# Swaps in a nanobody against flagellar protein FliS

A tyrosine on a loop was the only aromatic residue in an otherwise largely helical site on the target, flagellar protein FliS from Alphaproteobacteria. Every structure and effect reported here was computed, not measured.

Target sequence: MFSDLLKIVVDGGYAVRAYEDCARRARSRIPSEPQNAAALLLISYAAQRFVDAYDDQPLPVDEANDELTRFSSMLGTLDESLASGDPEKELSGLNSVAARIFEAVNA

Starting nanobody: QWQLVESGGGLVQAGGSLRLSCTASGRTLDVILDGWYRQTAGNEREWVAFITSGGLLLYADSVKGRFTISRDNAKNTVYLQMNSLKPEDTAVYYCARYPGLTEDRDEYKYWGQGTPVTVSS

Predicted complex (target, then binder):
Amino acid sequence: MFSDLLKIVVDGGYAVRAYEDCARRARSRIPSEPQNAAALLLISYAAQRFVDAYDDQPLPVDEANDELTRFSSMLGTLDESLASGDPEKELSGLNSVAARIFEAVNA
Amino acid sequence: QWQLVESGGGLVQAGGSLRLSCTASGRTLDVILDGWYRQTAGNEREWVAFITSGGLLLYADSVKGRFTISRDNAKNTVYLQMNSLKPEDTAVYYCARYPGLTEDRDEYKYWGQGTPVTVSS
């Protein structure tokens, strides 16, 4: 359900621009996928934060690799939770990802 | 130096199963994720599955519940277990390895040579 968003980042070589493209694509899906809007907005926000952190700055290899690991983990959590069809699992997945994003913002 | 070799393809009846393997040789690098893609004649490669270094599994909707990706790090091998095969799964299957960026920034993904899978009706 969100794997094409991960594919954008992977195919774009983990670059800051690839995350920007991913964030834009996630937002562009919201009008046609209102049932996924919360997840798509979280994905967009997580990607945009990385863009904002490294816009016009060098992106170290370690940071690029770490972000892909973290980003793919978040996408997988959301994909698994929403695919379950269980509202409690969906809510738990959304809250878990939101908390991880919040922790990254305030660390 | 990096070589990915797929194996396990072949001809199978609809409803059958196959297990694909992708073994990497050459220089050892940390791996961010591995994946499987497939391609039919005249089409772009279609993503099938990813497995991340943390063990997270992602699948295309068309294969969810039927295919399972797994990894054996000791053998440097990634597997795709394909169950309940359908004629539309007929394709050449490619593995991809994403070792992450290195200081050289030369390559961030590698492809195998492909293994053909034919599912007869």
């Amino acid at each position: 359900m969100f794997s094409d968003l991960l594919k954008i980042v992977v195919d774009g070589g983990y670059a800051v621009r690839a995350y920007e493209d991913c964030a834009r694509r996630a937002r562009s899906r919201i009008p046609s996928e209102p049932q996924n809007a919360a997840a798509l907005l979280l994905i967009s926000y997580a990607a945009q934060r990385f863009v904002d952190a490294y816009d016009d700055q060098p992106l170290p290899v370690d940071e690029a690799n770490d972000e892909l690991t973290r980003f793919s983990s978040m996408l997988g959590t959301l994909d698994e939770s929403l695919a379950s069809g269980d509202p409690e699992k969906e809510l738990s997945g959304l809250n878990s990802v939101a908390a991880r994003i919040f922790e990254a913002v305030n660390a | 130096q990096w070589q990915l070799v797929e194996s396990g393809g072949g001809l199978v009846q609809a409803g059958g199963s196959l297990r694909l393997s992708c073994t990497a040789s050459g220089r050892t690098l940390d791996v961010i994720l591995d994946g499987w893609y497939r391609q039919t004649a005249g089409n772009e490669r279609e993503w099938v599955a990813f497995i991340t270094s943390g063990g997270l599994l992602l699948y295309a909707d068309s294969v969810k519940g039927r295919f399972t990706i797994s990894r054996d790090n000791a053998k440097n091998t990634v597997y795709l277990q394909m169950n309940s095969l359908k004629p539309e799964d007929t394709a050449v299957y490619y593995c991809a390895r994403y070792p992450g960026l290195t200081e050289d920034r030369d390559e961030y993904k590698y492809w195998g040579q492909g293994t053909p899978v034919t599912v007869s009706s």

Numbering runs sequentially along each chain, not by an antibody scheme. Target residues are marked as FliS or target residues, and all others belong to the nanobody. Each mutant was built on the best design so far, the baseline, and compared with it.

## K109Y

In the K109Y mutant, predicted recognition of FliS was poorer than in the baseline. K109, in CDR3, had formed a salt bridge with target D11. Tyrosine has no positive charge to offer that carboxylate, which probably explained the loss, although the mutant could not be placed reliably on the target. Lysine stayed.

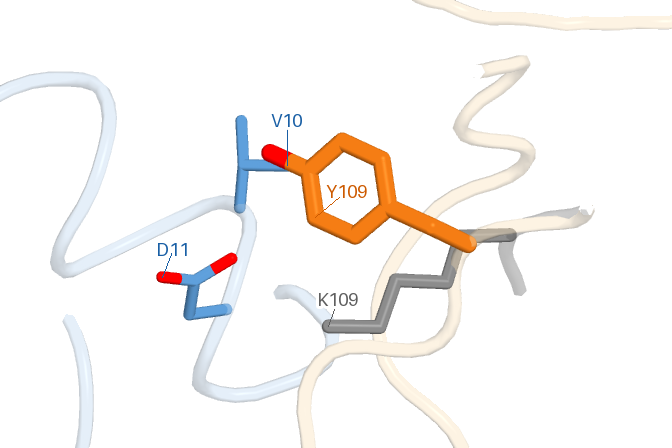
K109Y laid onto the earlier pose, with the old side chain in gray, the new one in orange and target V10 and D11 in blue. Each close-up shows one of several predicted models, with close polar atoms joined by dashes; the text follows the consensus of the predictions, so the two can differ.

## L101Y

L101Y roughly retained the baseline's predicted affinity. This CDR3 leucine had rested against target Y14 and V61, with a backbone hydrogen bond to target N65. Tyrosine preserved all of that and also reached FliS L59 and A64. Elsewhere, L58 and Y98 gained packing while K109 lost its salt bridge, so the changes may have cancelled out. The swap was not kept.

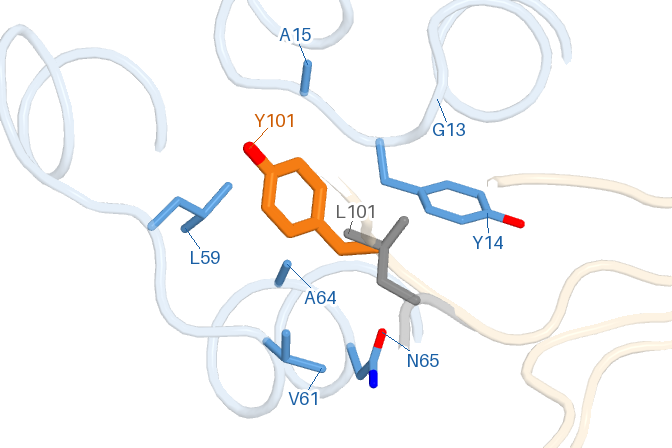
L101Y among target Y14, L59, V61, A64 and N65.

## L58Y

The modelled affinity conferred by L58Y about equalled that of the baseline. In CDR2, L58 had only grazed target L6, G76 and D79. Tyrosine lay against FliS S3 and L6 and hydrogen-bonded to the backbone of FliS S72. The contacts did not explain why this brought no gain, and the baseline stood.

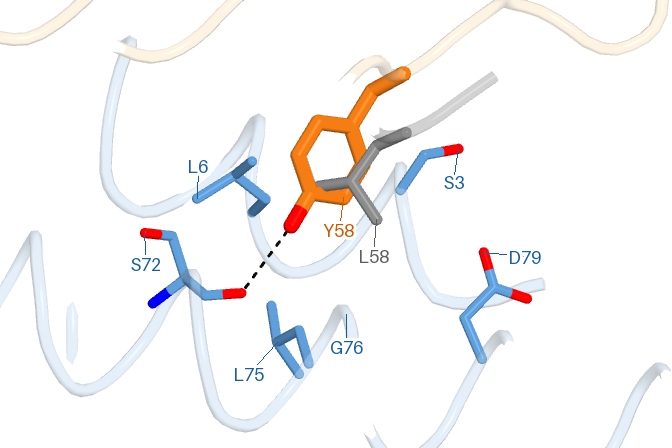
L58Y near target S3, L6, S72 and G76.

## E103A and R105G

Between the baseline and the E103A/R105G mutant, the better predicted binder was the baseline. In CDR3, E103 had brushed target V61, and R105 had hydrogen-bonded to the backbone of target L59. The mutant's placement was uncertain. Glycine removed a hydrogen-bond donor and may have loosened the loop, but neither swap was tested alone.

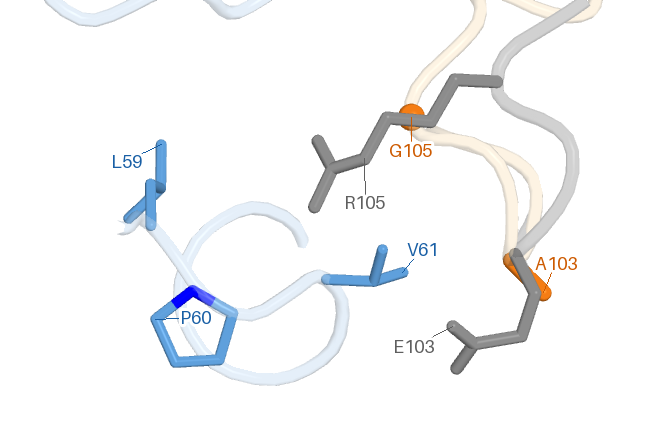
R105G and E103A beside target L59, P60 and V61.

## L101N, T102L and Y108R

With L101N, T102L and Y108R in CDR3, computed recognition was far poorer than in the baseline, and no dependable pose emerged. Y108 had packed against target D11, G13 and Y14, hydrogen-bonding to the aspartate's backbone and, through its own backbone, to the tyrosine. T102 had scarcely met target V61. Losing the ring along with the nonpolar L101 plausibly stripped the packing around FliS Y14.

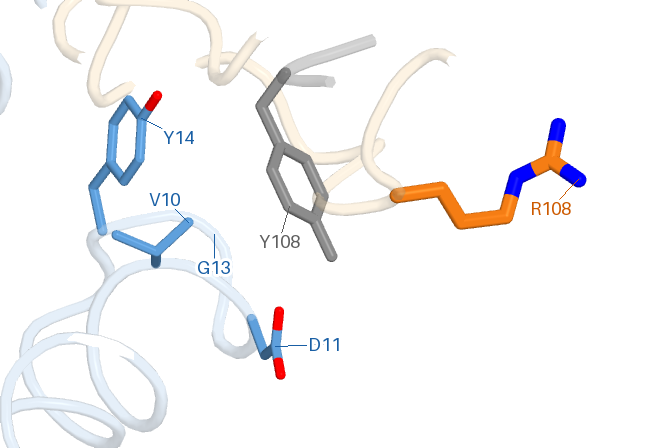
Y108R laid onto the earlier pose by target V10, D11, G13 and Y14.

## Y98F, G100Y and L101S

Y98F, G100Y and L101S together diminished predicted affinity versus the baseline. Y98 had leaned on target V10, while G100 had lightly touched target Y14 and N65. These CDR3 swaps removed a hydroxyl, added a bulky ring and shortened the side chain that had covered FliS V61. Without a trustworthy pose, their effects could not be separated.

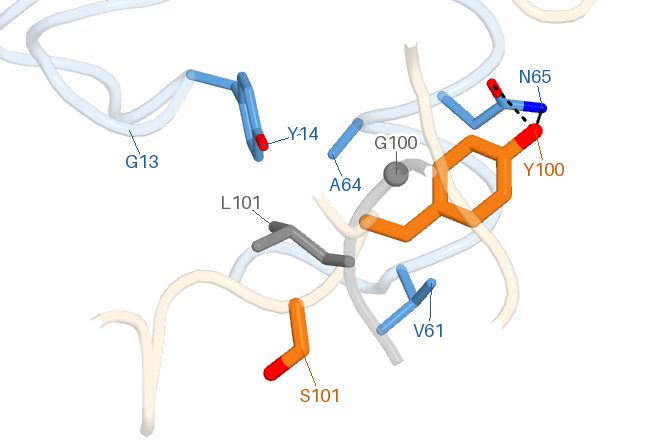
G100Y and L101S near target Y14, V61 and N65.

## I32N

The expected affinity conferred by I32N trailed that of the baseline. I32, in CDR1, had sat against target N65 and L68, whereas the mutant had no well-defined binding mode. Asparagine is similar in size but polar, and an amide was probably a poor partner for the hydrocarbon side chain of FliS L68.

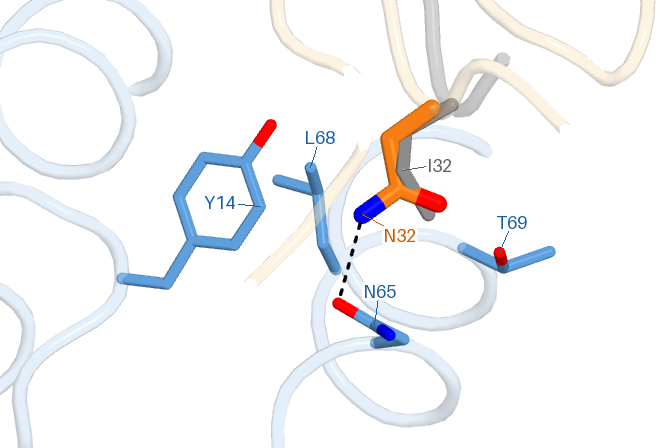
I32N facing target Y14, N65, L68 and T69.

## Y98N, L101H and Y108F

Of the baseline and the Y98N/L101H/Y108F mutant, the baseline was predicted to bind better. The swaps took away the ring against target V10, put a more polar group beside target Y14 and V61, and deleted the hydroxyl able to bond to the backbone of target D11. Any of these could have mattered, and the new contacts were too uncertain to read.

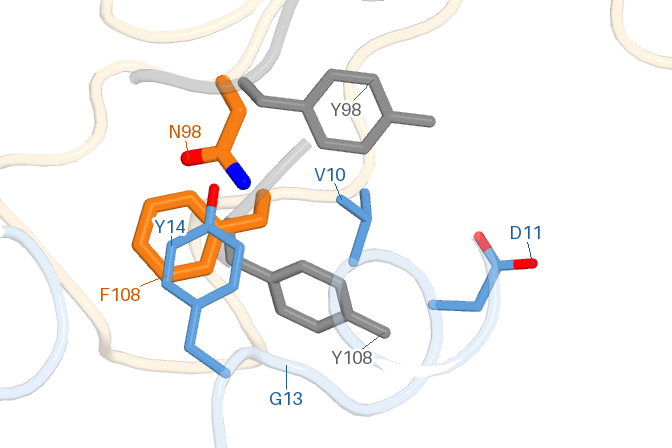
Y108F and Y98N laid onto the earlier pose near target V10, D11 and Y14.

## L56I, G100N and L101G

In the L56I/G100N/L101G mutant, modelled recognition was poorer than in the baseline, with no settled pose. L56, in CDR2, had lain across target S73 and G76, where the branching of isoleucine might fit differently. In CDR3, asparagine added an amide near FliS N65, while glycine erased the side chain at 101. Lost packing was a plausible cause, and the starting design remained the baseline.

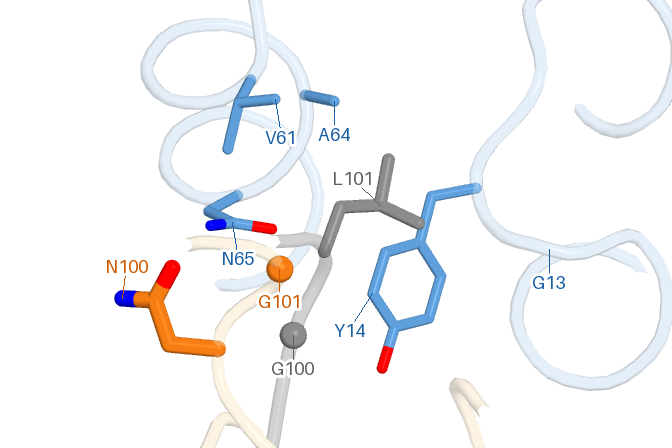
L101G and G100N laid onto the earlier pose by target Y14, V61 and N65.

## G54E and G100K

G54E with G100K greatly improved predicted affinity over the baseline. G54, in CDR2, had made no steady contact, and glutamate only skimmed target T69 and S73. Lysine turned the glancing contact at 100 into packing against target N65, and both I32 and Y98 gained contact with target Y14. Its long methylene chain may have filled space that glycine left open, and replacing glycines may also have steadied the loops. Neither swap was isolated, and both were carried forward.

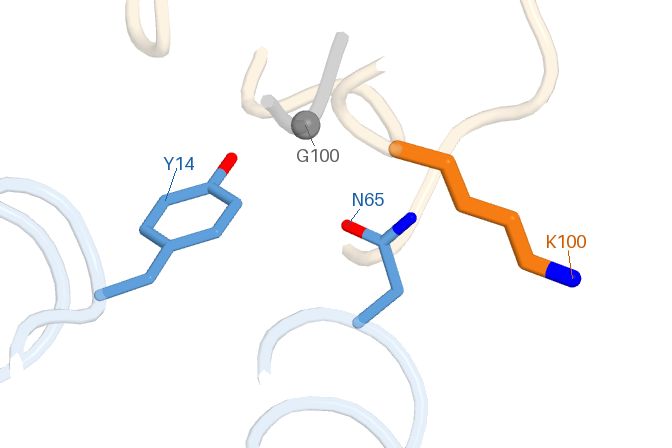
G100K beside target Y14 and N65.

## F50Y, E103D and Y108R

The computed affinity conferred by F50Y, E103D and Y108R fell far below that of the new baseline. In CDR2, Y50 held on to target K7 and V10 but lost the contact of F50 with target L6. Position 103 remained marginal. R108 packed and hydrogen-bonded at FliS G13 alone, giving up FliS D11 and Y14, and P99 lost its backbone bond to that tyrosine. Both mutants containing Y108R had now fared very badly, suggesting that the target loop preferred a ring, though other swaps were always present.

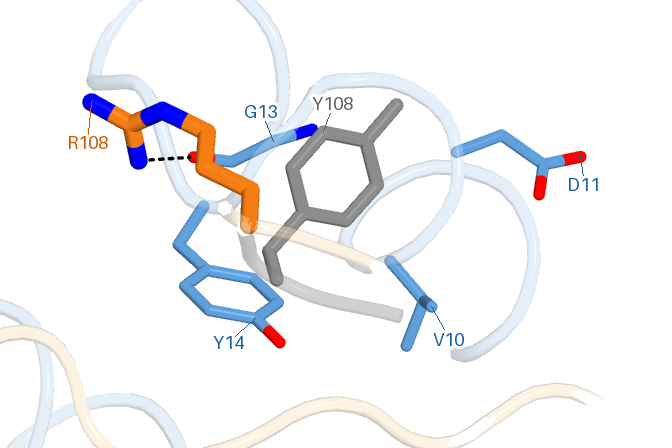
Y108R with target V10, D11, G13 and Y14.

## I32L, Y59L and L101K

Against the I32L/Y59L/L101K mutant, the baseline was the better predicted binder. L32 kept the partners of isoleucine, target Y14, N65 and L68, and position 59 in CDR2 stayed peripheral. K101 added packing on target V61 and a hydrogen bond to the backbone of target G13. However, P99 lost its bond to FliS Y14 and Y108 its packing on FliS D11. These mixed changes identified no clear cause.

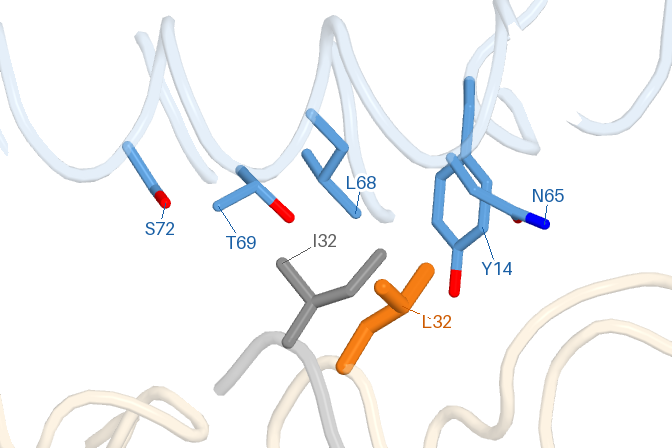
I32L facing target Y14, N65 and L68.

## L33W, F50M and Y98T

In the L33W/F50M/Y98T mutant, predicted recognition was much poorer than in the baseline, and the complex was ill defined. L33 in CDR1 had contacted target L6, F50 had covered target L6, K7 and V10, and Y98 had spanned target V10 and Y14. Enlarging one side chain while removing the rings of the others likely spoiled the fit to this mostly nonpolar patch.

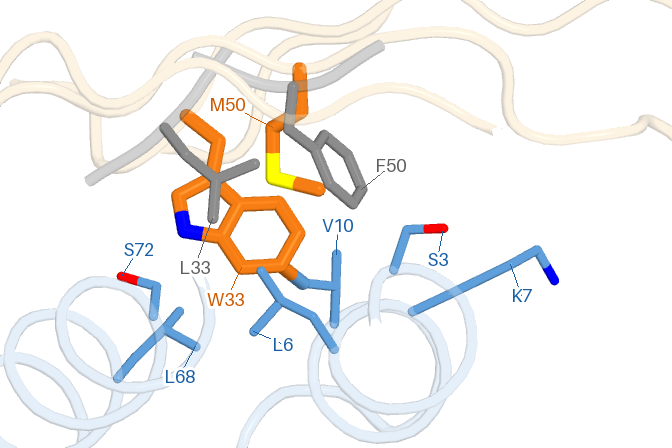
L33W and F50M near target L6, K7, V10 and L68.

## L33D and S53D

L33D with S53D sharply diminished modelled affinity versus the baseline, leaving no credible pose. L33 had rested on target L6, and S53 in CDR2 had just reached target T69. Burying a carboxylate against leucine is costly, and the added acids may also have repelled the nanobody's own E54.

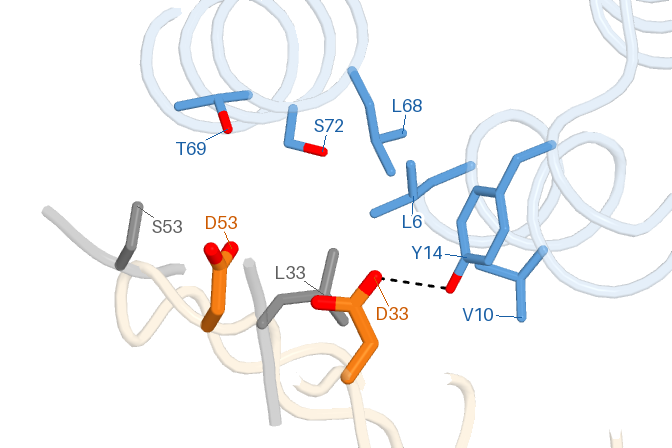
L33D and S53D near target L6, V10, L68 and T69.

## L58F

The predicted affinity conferred by L58F exceeded that of the baseline. Leucine had by now been lying against target G76 and D79, whereas phenylalanine spanned target S3, L6, L75 and G76, bridging helical stretches distant in sequence. L33 and E103 gained packing, although L56, P99 and Y108 each gave up some contact.

The ring probably suited the target leucines. Tyrosine had brought no gain here, perhaps because of its hydroxyl or because it was tried on a different baseline. L58F was carried forward.

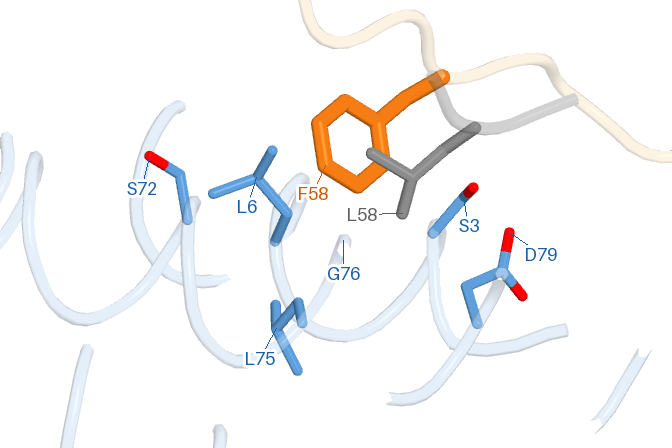
L58F among target S3, L6, L75 and G76.

## Y59S and T102W

Between the baseline and the Y59S/T102W mutant, the baseline was expected to bind better. Before and after the swaps, position 59 only brushed target S3 and position 102 only brushed target V61. The contacts did not account for the decline.

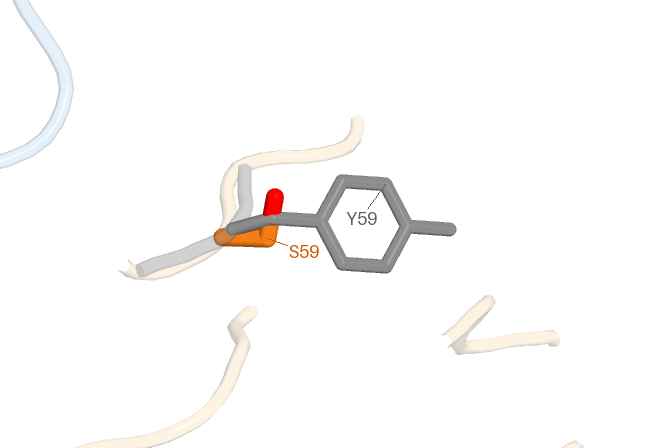
Y59S, with no target residue close enough to be drawn.

## I32L, L101R and K109R

In the I32L/L101R/K109R mutant, computed recognition was improved over the baseline. L32 again kept the contacts of isoleucine. R101 let go of target V61 but retained packing on target Y14 and the backbone bond to target N65. K109 had been only loosely in touch with FliS D11 in this baseline, and arginine formed a salt bridge there. P99 regained its bond to FliS Y14 as Y98 lost contact with that ring.

The longer reach of arginine toward the aspartate was a plausible source of the gain, but K109R was never tested alone. All three swaps entered the baseline.

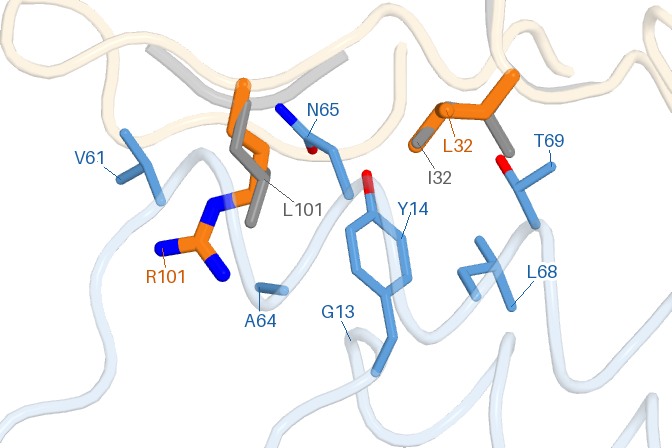
L101R and I32L near target Y14, V61, N65 and L68.

## F58N and T102W

F58N with T102W left predicted affinity far below the baseline, and the binding mode was unresolved. A small amide replaced the ring that had covered target S3, L6, L75 and G76, while tryptophan added bulk at the rim near target V61. Loss of the ring was a likely cause, though T102W had also appeared in an earlier weaker mutant.

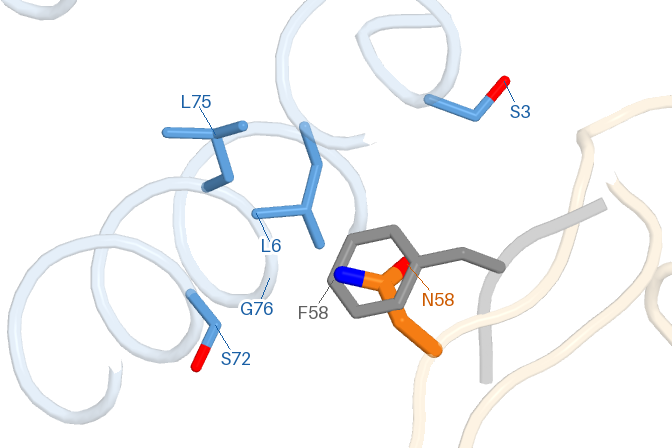
F58N beside target S3, L6, L75 and G76.

## R101L

The modelled affinity conferred by R101L roughly equalled that of the baseline. Leucine recovered packing on target V61 and kept both the contact with target Y14 and the backbone bond to target N65. Y98 returned to FliS Y14, while P99 lost its bond there. This reversal suggested that arginine at 101 had contributed little to the earlier gain. The baseline kept R101.

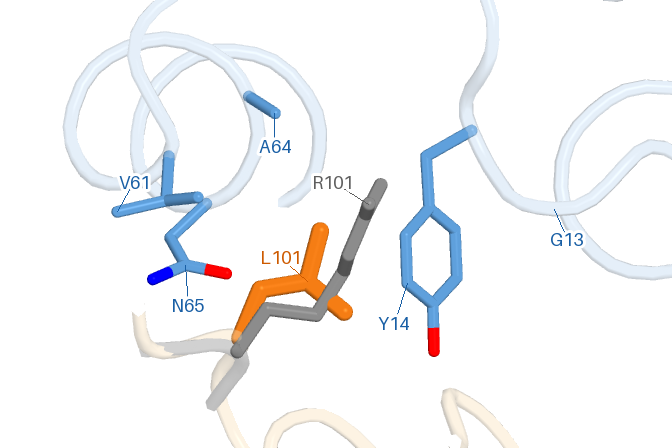
R101L near target Y14, V61 and N65.

## The final design and what FliS wants

The best design carried I32L, G54E, L58F, G100K, L101R and K109R. It was predicted to bind far better than the start, and its interface was modelled with confidence.

Final sequence: QWQLVESGGGLVQAGGSLRLSCTASGRTLDVLLDGWYRQTAGNEREWVAFITSEGLLFYADSVKGRFTISRDNAKNTVYLQMNSLKPEDTAVYYCARYPKRTEDRDEYRYWGQGTPVTVSS

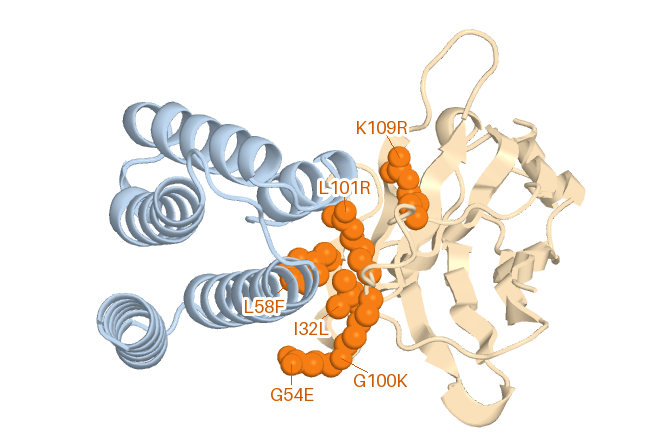
The whole final complex, with FliS in pale blue, the nanobody in pale orange and the side chains that differ from the start as orange spheres.

On the target helices, the predictions favored nonpolar and aromatic cover. The clearest single-swap evidence supported phenylalanine at 58, against target L6 and L75, and an aliphatic residue at 32, against target L68. L33, F50, Y98 and framework W47 together covered FliS S3, L6, K7 and V10.

Around target D11 and Y14, the favored design combined packing with polar bonds. Y108 lay along the target loop, the P99 backbone bonded to its tyrosine, and the aspartate received a hydrogen bond from framework Y37 and a salt bridge from a positive residue at 109. Lysine at 100, against target N65, was favored in company with E54. Position 101 bonded through its backbone, which may explain why tyrosine and arginine each did about as well as leucine.

The predictions disfavored a polar amide at 32 and loss of the charge at 109. On the weaker evidence of combined swaps, they also argued against arginine at 108, small side chains at 101, small polar ones at 58 or 98, acidic or very bulky ones at 33, tryptophan at 102, and replacing Y59.